Minibinder design against a chagasin-domain protein from Betaproteobacteria

The target was a proteinase inhibitor I42 chagasin domain-containing protein; the chain used may be one domain of it. Proteins of the chagasin family are known as inhibitors of cysteine proteases.

Target sequence: MSPSRALAVALTALAVAACSSNPAADPWNRAPIVRNTDASIEGRSETVKRGDTLAVHLESNPSTGYRWELTRLAGAAVAQIGIPDYQPETAAGVPRIGAPGHTTFRFRAMQPGTSSIELALRRPWETGVAPAKTVRFEISVP

The starting design was a 90-residue minibinder with a small sheet and a long helix.

Starting design: MKLIAELDHDFDKGELKNIKVYAEKEDGKIKFTVEVEDYSFIFYADEEVYKLDPTKDLEDEDEKAKKLYYWLEGIIQDIVYILKEEAENQ

Folding the sequences together gives this model.
């Protein structure tokens, strides 16, 4: 369940091309930037301009059964882009089964305001068990 | 359907033996059939971009089947990445 059904209302976006005036002043008419961070964002508030993306790279090993999950996304300032994406680390450029890697969550700044995010590392089949790790942070969009 | 891997794997707090992974191409997807003990699981990956499909709904599965699914999904994720690297190095 996602409020992203309001994205279908982005049919109003088809009128935006007719309203372009100053590319440097329009937040949506500048080249978007992807900012990269990791678990060190815990407890922080990051400022992300509208149209930009914050990518959060988290140490992960799915072959253990552990999964990073988005357990809280509060506020409407950002939206999660896509699903979390996993890349294993490769020793000497050779991928192997069971290798650790990173899971990446991406959040796009949509409108002014603040969003609060909680990510949790747990085994999804284990009910009533506290997450092995959590990462909590805020994104502030001017 | 072709056997592409046969392995034992030590999962955190458990080990599975004699995991057999079969693969075949099916309508733009790679279909993986994974057999272990008395269980059989199916996973799909996109054949063009080598991306594993999202976790299926497991709400109706018993707890052991859920555990095995998540363990095996992690293995299949690694296999998909290996296949991707092999394809990109051709």
């Amino acid at each position: 369940m996602s409020p992203s059904r309001a994205l279908a209302v982005a049919l109003t976006a088809l009128a935006v091309a007719a309203c372009s005036s100053n590319p440097a002043a329009d937040p949506w008419n500048r080249a978007p930037i992807v900012r990269n961070t990791d678990a060190s964002i815990e407890g922080r508030s990051e400022t992300v301009k509208r149209g930009d993306t914050l990518a959060v790279h988290l140490e992960s090993n799915p072959s253990t059964g552990y999964r990073w999950e988005l357990t809280r996304l509060a506020g409407a300032a950002v939206a999660q882009i896509g699903i979390p994406d996993y890349q294993p680390e490769t020793a000497a450029g050779v991928p192997r089964i069971g290798a650790p890697g990173h899971t990446t969550f991406r959040f796009r700044a949509m409108q002014p305001g603040t969003s609060s995010i909680e990510l949790a590392l747990r085994r999804p089949w284990e009910t009533g068990v506290a997450p092995a790790k959590t990462v909590r942070f805020e994104i502030s969009v001017p | 359907m072709k056997l592409i891997a046969e392995l034992d794997h030590d999962f955190d707090k458990g080990e599975l033996k004699n995991i057999k992974v079969y693969a075949e191409k099916e309508d733009g997807k790679i279909k993986f059939t994974v057999e272990v003990e008395d269980y059989s699981f199916i996973f799909y990956a996109d054949e063009e971009v080598y991306k594993l499909d999202p976790t299926k709904d497991l709400e109706d599965e018993d707890e052991k089947a859920k555990k095995l699914y998540y363990w095996l999904e992690g293995i299949i994720q690694d296999i998909v990445y290996i296949l991707k690297e092999e394809a990109e190095n051709q």

It sat on the target with its first strand and one face of the helix. Leu7, Ile75, Asp78 and Ile79 of the binder gathered around the target's Ile97, while Tyr81, Ile82 and Glu85 lay further along, near Pro95. At the other end, the binder's Lys67, Tyr70 and Trp71 lay against the target's Trp125. Two salt bridges framed the site: binder Asp12 with target Arg123, and binder Glu73 with target Arg67. Everything here is computed, not measured: structures and effects alike rest on how a structure prediction model rated the interface. Each design below was built on the best design so far and compared with it.

1. This design paired Ala5Gln with Leu7Met, both on the binder's first strand. Ala5 had no lasting contact with the target, and Leu7 sat against the target's Ile97. Together the changes likely made a tighter binder than the starting design, by a plain predicted margin, and both were carried forward. Gln5 now reached Ile97 and Met7 stayed on it. On the helix, Trp71 gained contact with Thr64, Ile75 with Ser63, and Ile82 with Ile97. The fuller cover of Ile97 may explain the gain, but the two changes were not separated.

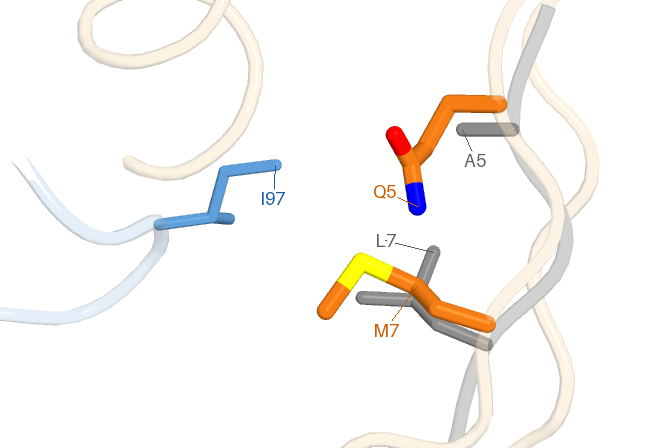
Ala5Gln and Leu7Met near the target's Ile97, with old side chains in gray, new ones in orange and target residues in blue. Here and below, any dashes link polar atoms that lie close in one sampled model; only those that persist from model to model count as bonds in the text.

2. Phe11Leu on the first strand was combined with Ile82Gln on the helix. Phe11 only grazed the target's Ser63 and Thr64, while Ile82 rested on Ile97. The double variant showed much poorer predicted binding, and neither change was kept. The model could not place it reliably, so its new contacts are unknown. Putting a polar amide where a greasy side chain met Ile97 may have contributed, though Phe11Leu could also have played a part.

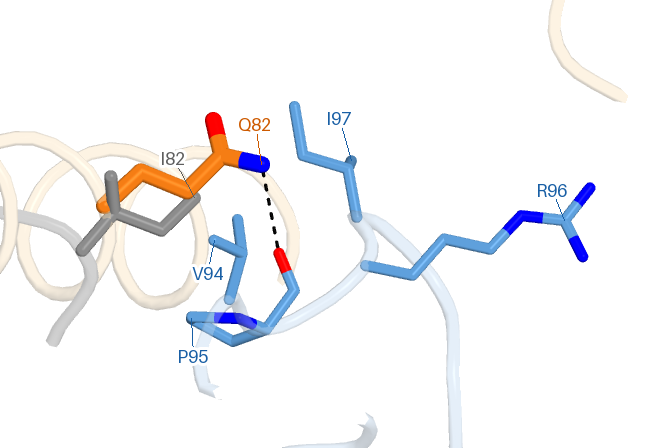
Ile82Gln beside the target's Val94, Pro95, Arg96 and Ile97.

3. Here Met7Ile on the strand came with Asp78Glu on the helix. Both old residues touched the target's Ile97, and the side chain of Asp78 also hydrogen-bonded to the backbone of Gly98. The bottom line was much poorer predicted binding, and the best design so far was left unchanged. No trustworthy placement came out for either new residue. Glutamate keeps the negative charge but is longer, which may have upset the hydrogen bond at Gly98; the share due to Met7Ile is unknown.

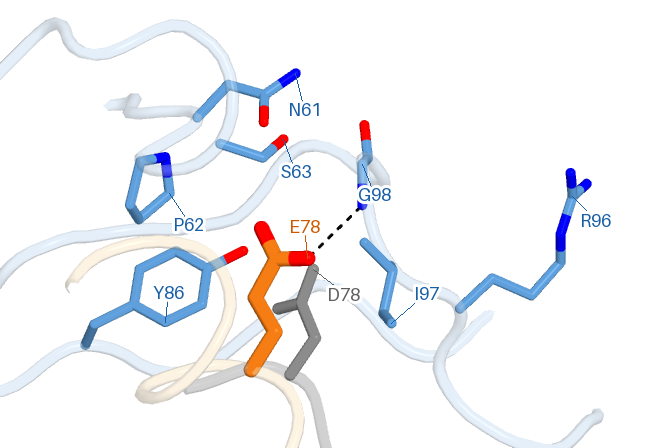
Asp78Glu near the target's Ile97 and Gly98, with Asn61, Pro62, Ser63, Tyr86 and Arg96 also drawn.

4. The single change Pro54Ile lay in a loop of the binder, where Pro54 had no lasting contact with the target. The model marked the variant as strongly affinity-lowering, and Pro54 was retained. Ile54 made no lasting contact either, so the interface does not explain the result. Proline stiffens a backbone, so the loss may have come through the shape of the binder itself.

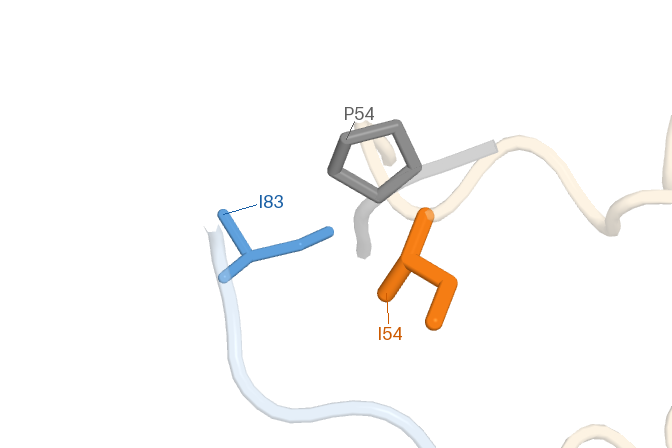
Pro54Ile in the binder's loop, with the target's Ile83 drawn.

5. Tyr70Trp changed a helix residue at the centre of one contact cluster. Tyr70 lay against the target's Arg67, Pro124 and Trp125, and its backbone hydrogen-bonded to Arg67. The consequence for complex formation was a large predicted loss, and Tyr70 stayed. Trp70 nevertheless kept every one of those contacts, so the contacts do not account for the drop. The larger ring system may simply have fitted less well.

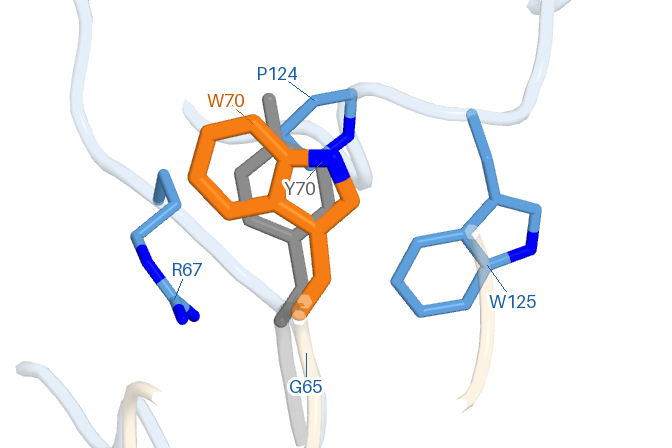
Tyr70Trp among the target's Gly65, Arg67, Pro124 and Trp125.

6. Ile75Trp was also a single change on the helix. Ile75 sat against the target's Ser63 and Ile97. From what the model said, the change likely diminished binding, and by a wide margin, so it was dropped. The variant had no dependable pose from which to read new contacts. Tryptophan is much bulkier than isoleucine and may have been too large for this spot.

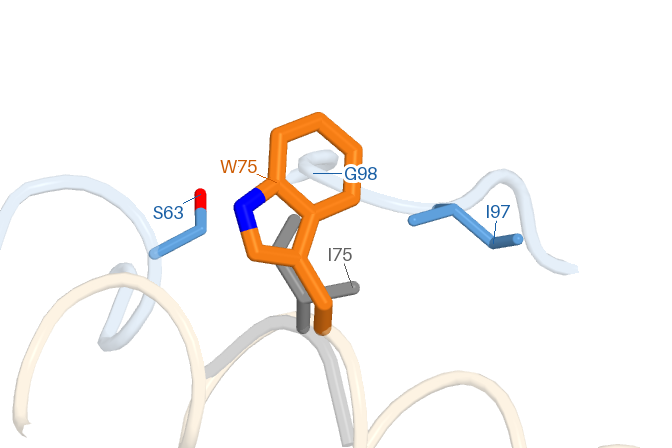
Ile75Trp laid onto the earlier design's pose, near the target's Ser63, Ile97 and Gly98.

7. Lys51Glu, on the binder's fifth strand, was joined to Tyr70Gln on the helix. Lys51 made only a slight contact with the target's Ile83; Tyr70 held its place on Arg67, Pro124 and Trp125. The pair likely made a much looser binder than the best design so far, according to the prediction, and was not carried forward. Where the new side chains would sit remained unclear. Gln70 lacks the aromatic ring that had faced Trp125, a possible cause, but the charge reversal at position 51 was not tested apart from it.

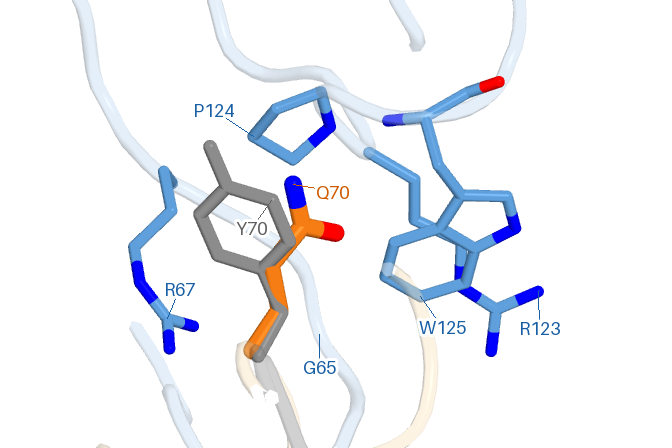
Tyr70Gln laid onto the earlier design's pose, beside the target's Gly65, Arg67, Arg123, Pro124 and Trp125.

8. Tyr70Ile tested the same helix position alone. The residue being replaced was again the tyrosine on the target's Arg67, Pro124 and Trp125. The variant showed far poorer predicted binding, and Tyr70 was kept. No firm set of contacts could be assigned to Ile70. Isoleucine is greasy but has neither a ring nor a hydroxyl group, so hydrophobic character alone was probably not enough here.

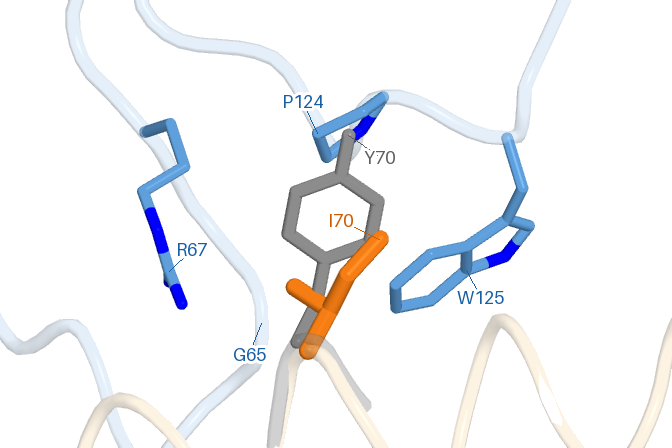
Tyr70Ile near the target's Gly65, Arg67, Pro124 and Trp125.

9. His9Phe altered the first strand, where His9 lightly touched the target's Ser63 and Gly98. The bottom line was poorer predicted binding, a plain drop rather than a collapse, and His9 remained. Phe9 still brushed Ser63 but no longer Gly98, and the binder's Ile75 lost its contact with Ser63. A purely nonpolar ring probably suited the polar Ser63 less well than histidine did.

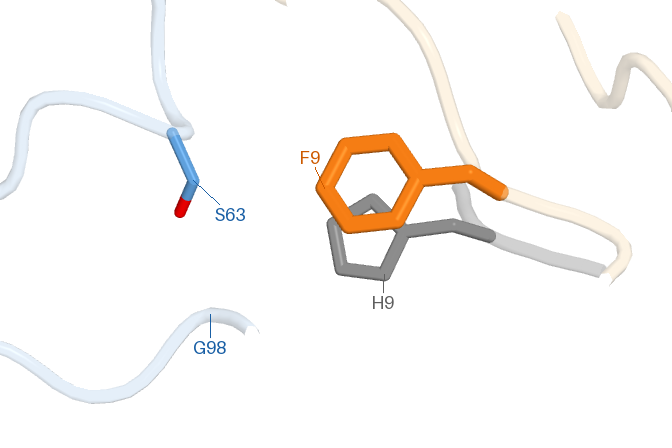
His9Phe near the target's Ser63 and Gly98.

10. This design put Tyr70Trp together with Ile75Met, both on the helix. Tyr70 covered the target's Arg67, Pro124 and Trp125, and Ile75 touched Ser63 and Ile97. The model marked the pair as strongly affinity-lowering, and both original residues stayed. It gave no clear position for either new side chain. Since Tyr70Trp alone had already been predicted to be far worse, it may account for much of the loss; the effect of Met75 cannot be read from this design.

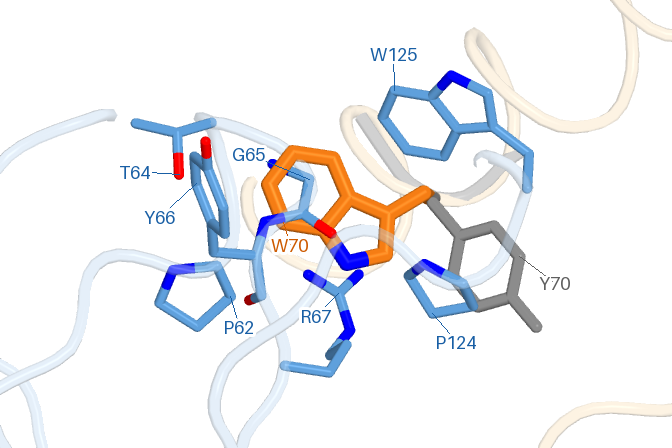
Tyr70Trp laid onto the earlier design's pose, near the target's Arg67, Pro124 and Trp125, with Pro62, Thr64, Gly65 and Tyr66 also drawn.

11. Gln77Met changed a helix residue that lay against the target's Tyr86. The consequence for complex formation was a plain predicted gain, and Met77 was carried forward. It kept the contact with Tyr86 and added one with Pro62. Both are largely nonpolar surfaces, which probably suit methionine better than a polar amide.

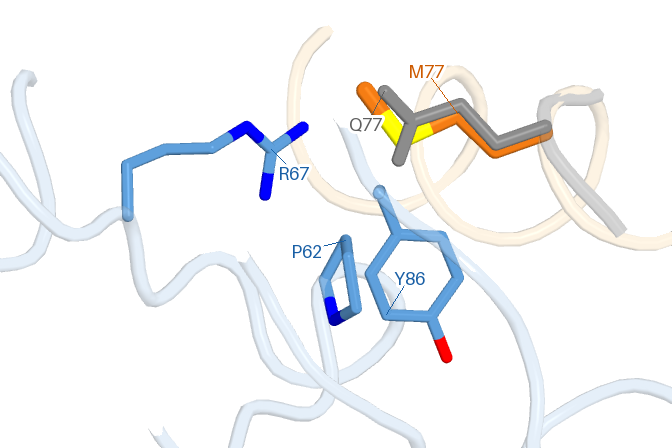
Gln77Met beside the target's Pro62, Arg67 and Tyr86.

12. Glu73Ala replaced the helix residue that formed a salt bridge with the target's Arg67. From what the model said, the change likely diminished binding severely, and Glu73 was kept. Ala73 only skimmed Arg67. The salt bridge between the binder's Asp12 and the target's Arg123 was also gone, while Tyr81 gained contact with Gln87. Losing the negative charge opposite Arg67 is the likeliest reason.

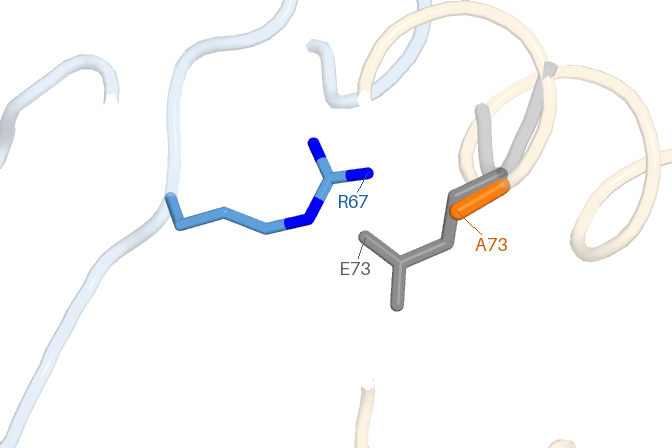
Glu73Ala at the target's Arg67, with the old binder laid onto the new pose.

13. Trp71Tyr exchanged one aromatic residue for another on the helix. Trp71 lay on the target's Thr64 and Trp125, and its side chain hydrogen-bonded to the backbone of Thr64. The change likely made a tighter binder than the best design so far, by a plain predicted margin, and Tyr71 was carried forward. It kept those contacts, added Gly65, and formed a hydrogen bond with Arg123. His9 now packed against Ser63 and its side chain bonded to that residue's backbone, though Ile75 lost its contact there. Tyrosine's polar hydroxyl probably helped by suiting the charged Arg123.

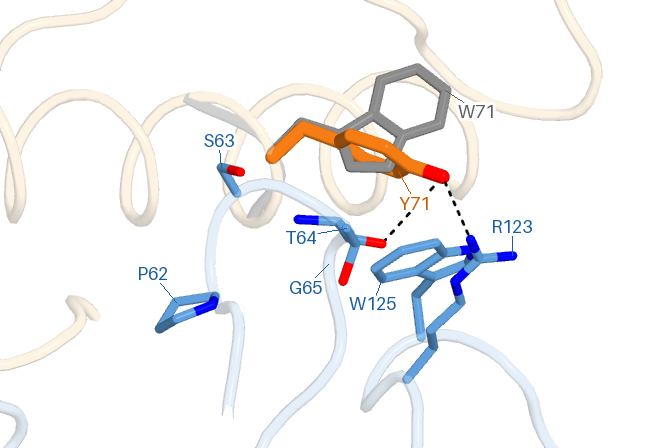
Trp71Tyr near the target's Thr64, Gly65, Arg123 and Trp125, with Pro62 and Ser63 also drawn.

14. Glu63Pro and Met77Trp were made together, both on the helix. Glu63 had a marginal contact with the target's Trp125, and Met77 sat on Pro62 and Tyr86. The double variant showed plainly poorer predicted binding, and neither change was kept. Pro63 made no lasting contact, whereas Trp77 held Pro62 and Tyr86 and added Arg67. Extra contact at position 77 therefore did not rescue the design. Proline tends to disturb helices, which may be the cause, but the two effects were not separated.

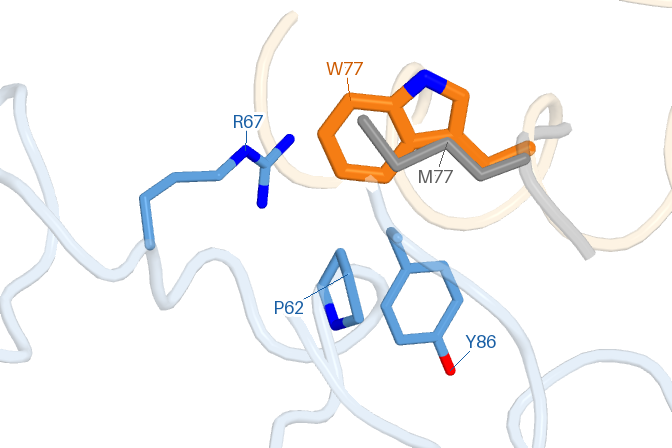
Met77Trp beside the target's Pro62, Arg67 and Tyr86.

15. Asp12Thr on the first strand was paired with Gly74His on the helix. Asp12 formed the salt bridge with the target's Arg123, and Gly74 passed close to Pro62, Ser63 and Arg67 with little contact. The bottom line was much poorer predicted binding, and both original residues stayed. The pose was too uncertain to show what replaced the old contacts. Threonine carries no charge to pair with Arg123, a plausible cause, but the bulk added by His74 may have mattered too.

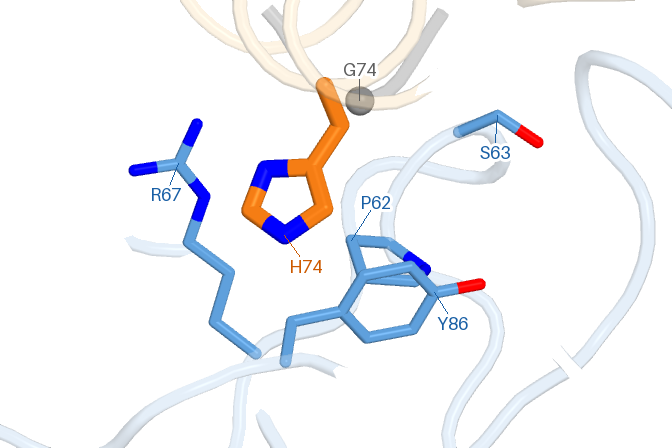
Gly74His near the target's Pro62, Ser63, Arg67 and Tyr86.

16. Lys67Arg and Tyr71Ala were combined on the helix. Lys67 lay on the target's Trp125; Tyr71 touched Thr64, Gly65 and Trp125 and hydrogen-bonded to Arg123 and to the backbone of Thr64. The model marked the pair as affinity-preserving, about level with the best design so far, which was left as it was. The binder's new Arg67 stayed on Trp125. Ala71 lost both hydrogen bonds and kept only faint contacts with Pro62, Ser63 and Gly65, while Ile75 regained Ser63. The contacts do not explain why so much could be lost at no predicted cost.

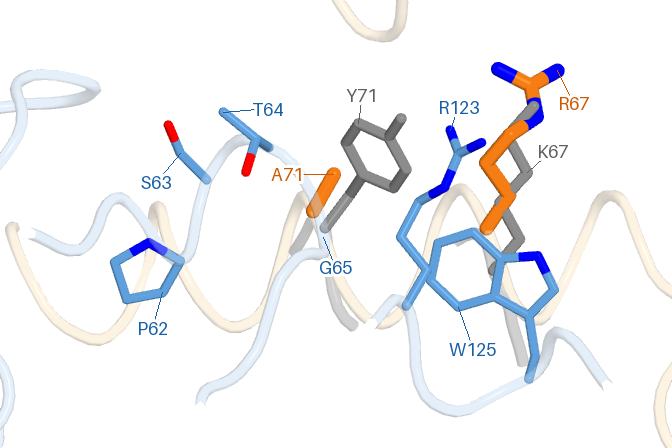
Lys67Arg and Tyr71Ala near the target's Thr64, Gly65, Arg123 and Trp125, with Pro62 and Ser63 also drawn.

The overall best was therefore the design reached with Trp71Tyr, which also carried Ala5Gln, Leu7Met and Gln77Met. It was predicted to bind far better than the starting design, with a confidently modelled interface.

Final design: MKLIQEMDHDFDKGELKNIKVYAEKEDGKIKFTVEVEDYSFIFYADEEVYKLDPTKDLEDEDEKAKKLYYYLEGIIMDIVYILKEEAENQ

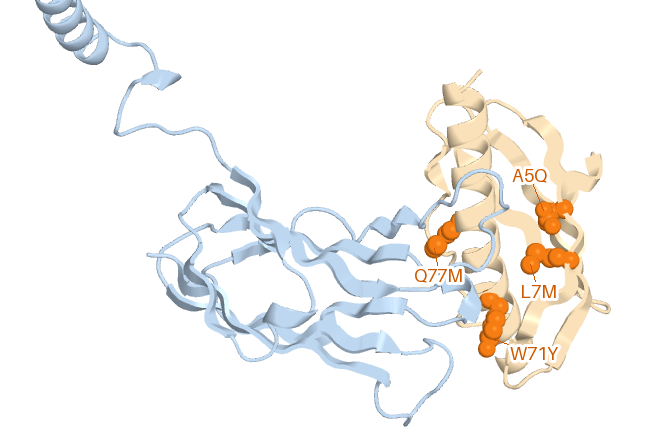
The whole final complex, with the target in pale blue, the binder in pale orange, and the side chains that differ from the start as orange spheres.

What this target wants from a binder, as far as the predictions go, is a close-fitting patch with charges at its edges. Around the target's Ile97 they favored Gln5, Met7, Ile75, Ile79 and Ile82, with Asp78 bonding to Gly98. Tryptophan at position 75 was clearly disfavored; the warnings against Ile7, Gln82 and Glu78 are weaker, because each came with another change. Near the target's Arg67 and Trp125, tyrosine at position 70 looked hardest to replace, since tryptophan and isoleucine each failed alone in the predictions. Tyrosine was favored over tryptophan at position 71, yet the even result with Ala71 and Arg67 leaves its importance open.

Acidic side chains suited the target's two arginines: Glu73 for Arg67, on the evidence of a single change, and Asp12 for Arg123, with less certainty. At position 77 a slim, nonpolar methionine was favored over glutamine against Pro62 and Tyr86, while tryptophan there was tried only alongside a helix proline. Histidine was preferred to phenylalanine near Ser63. The predictions also favored leaving Pro54 alone although it touches nothing on the target, and they advise against assuming that a bigger side chain, or a longer list of contacts, means a better binder.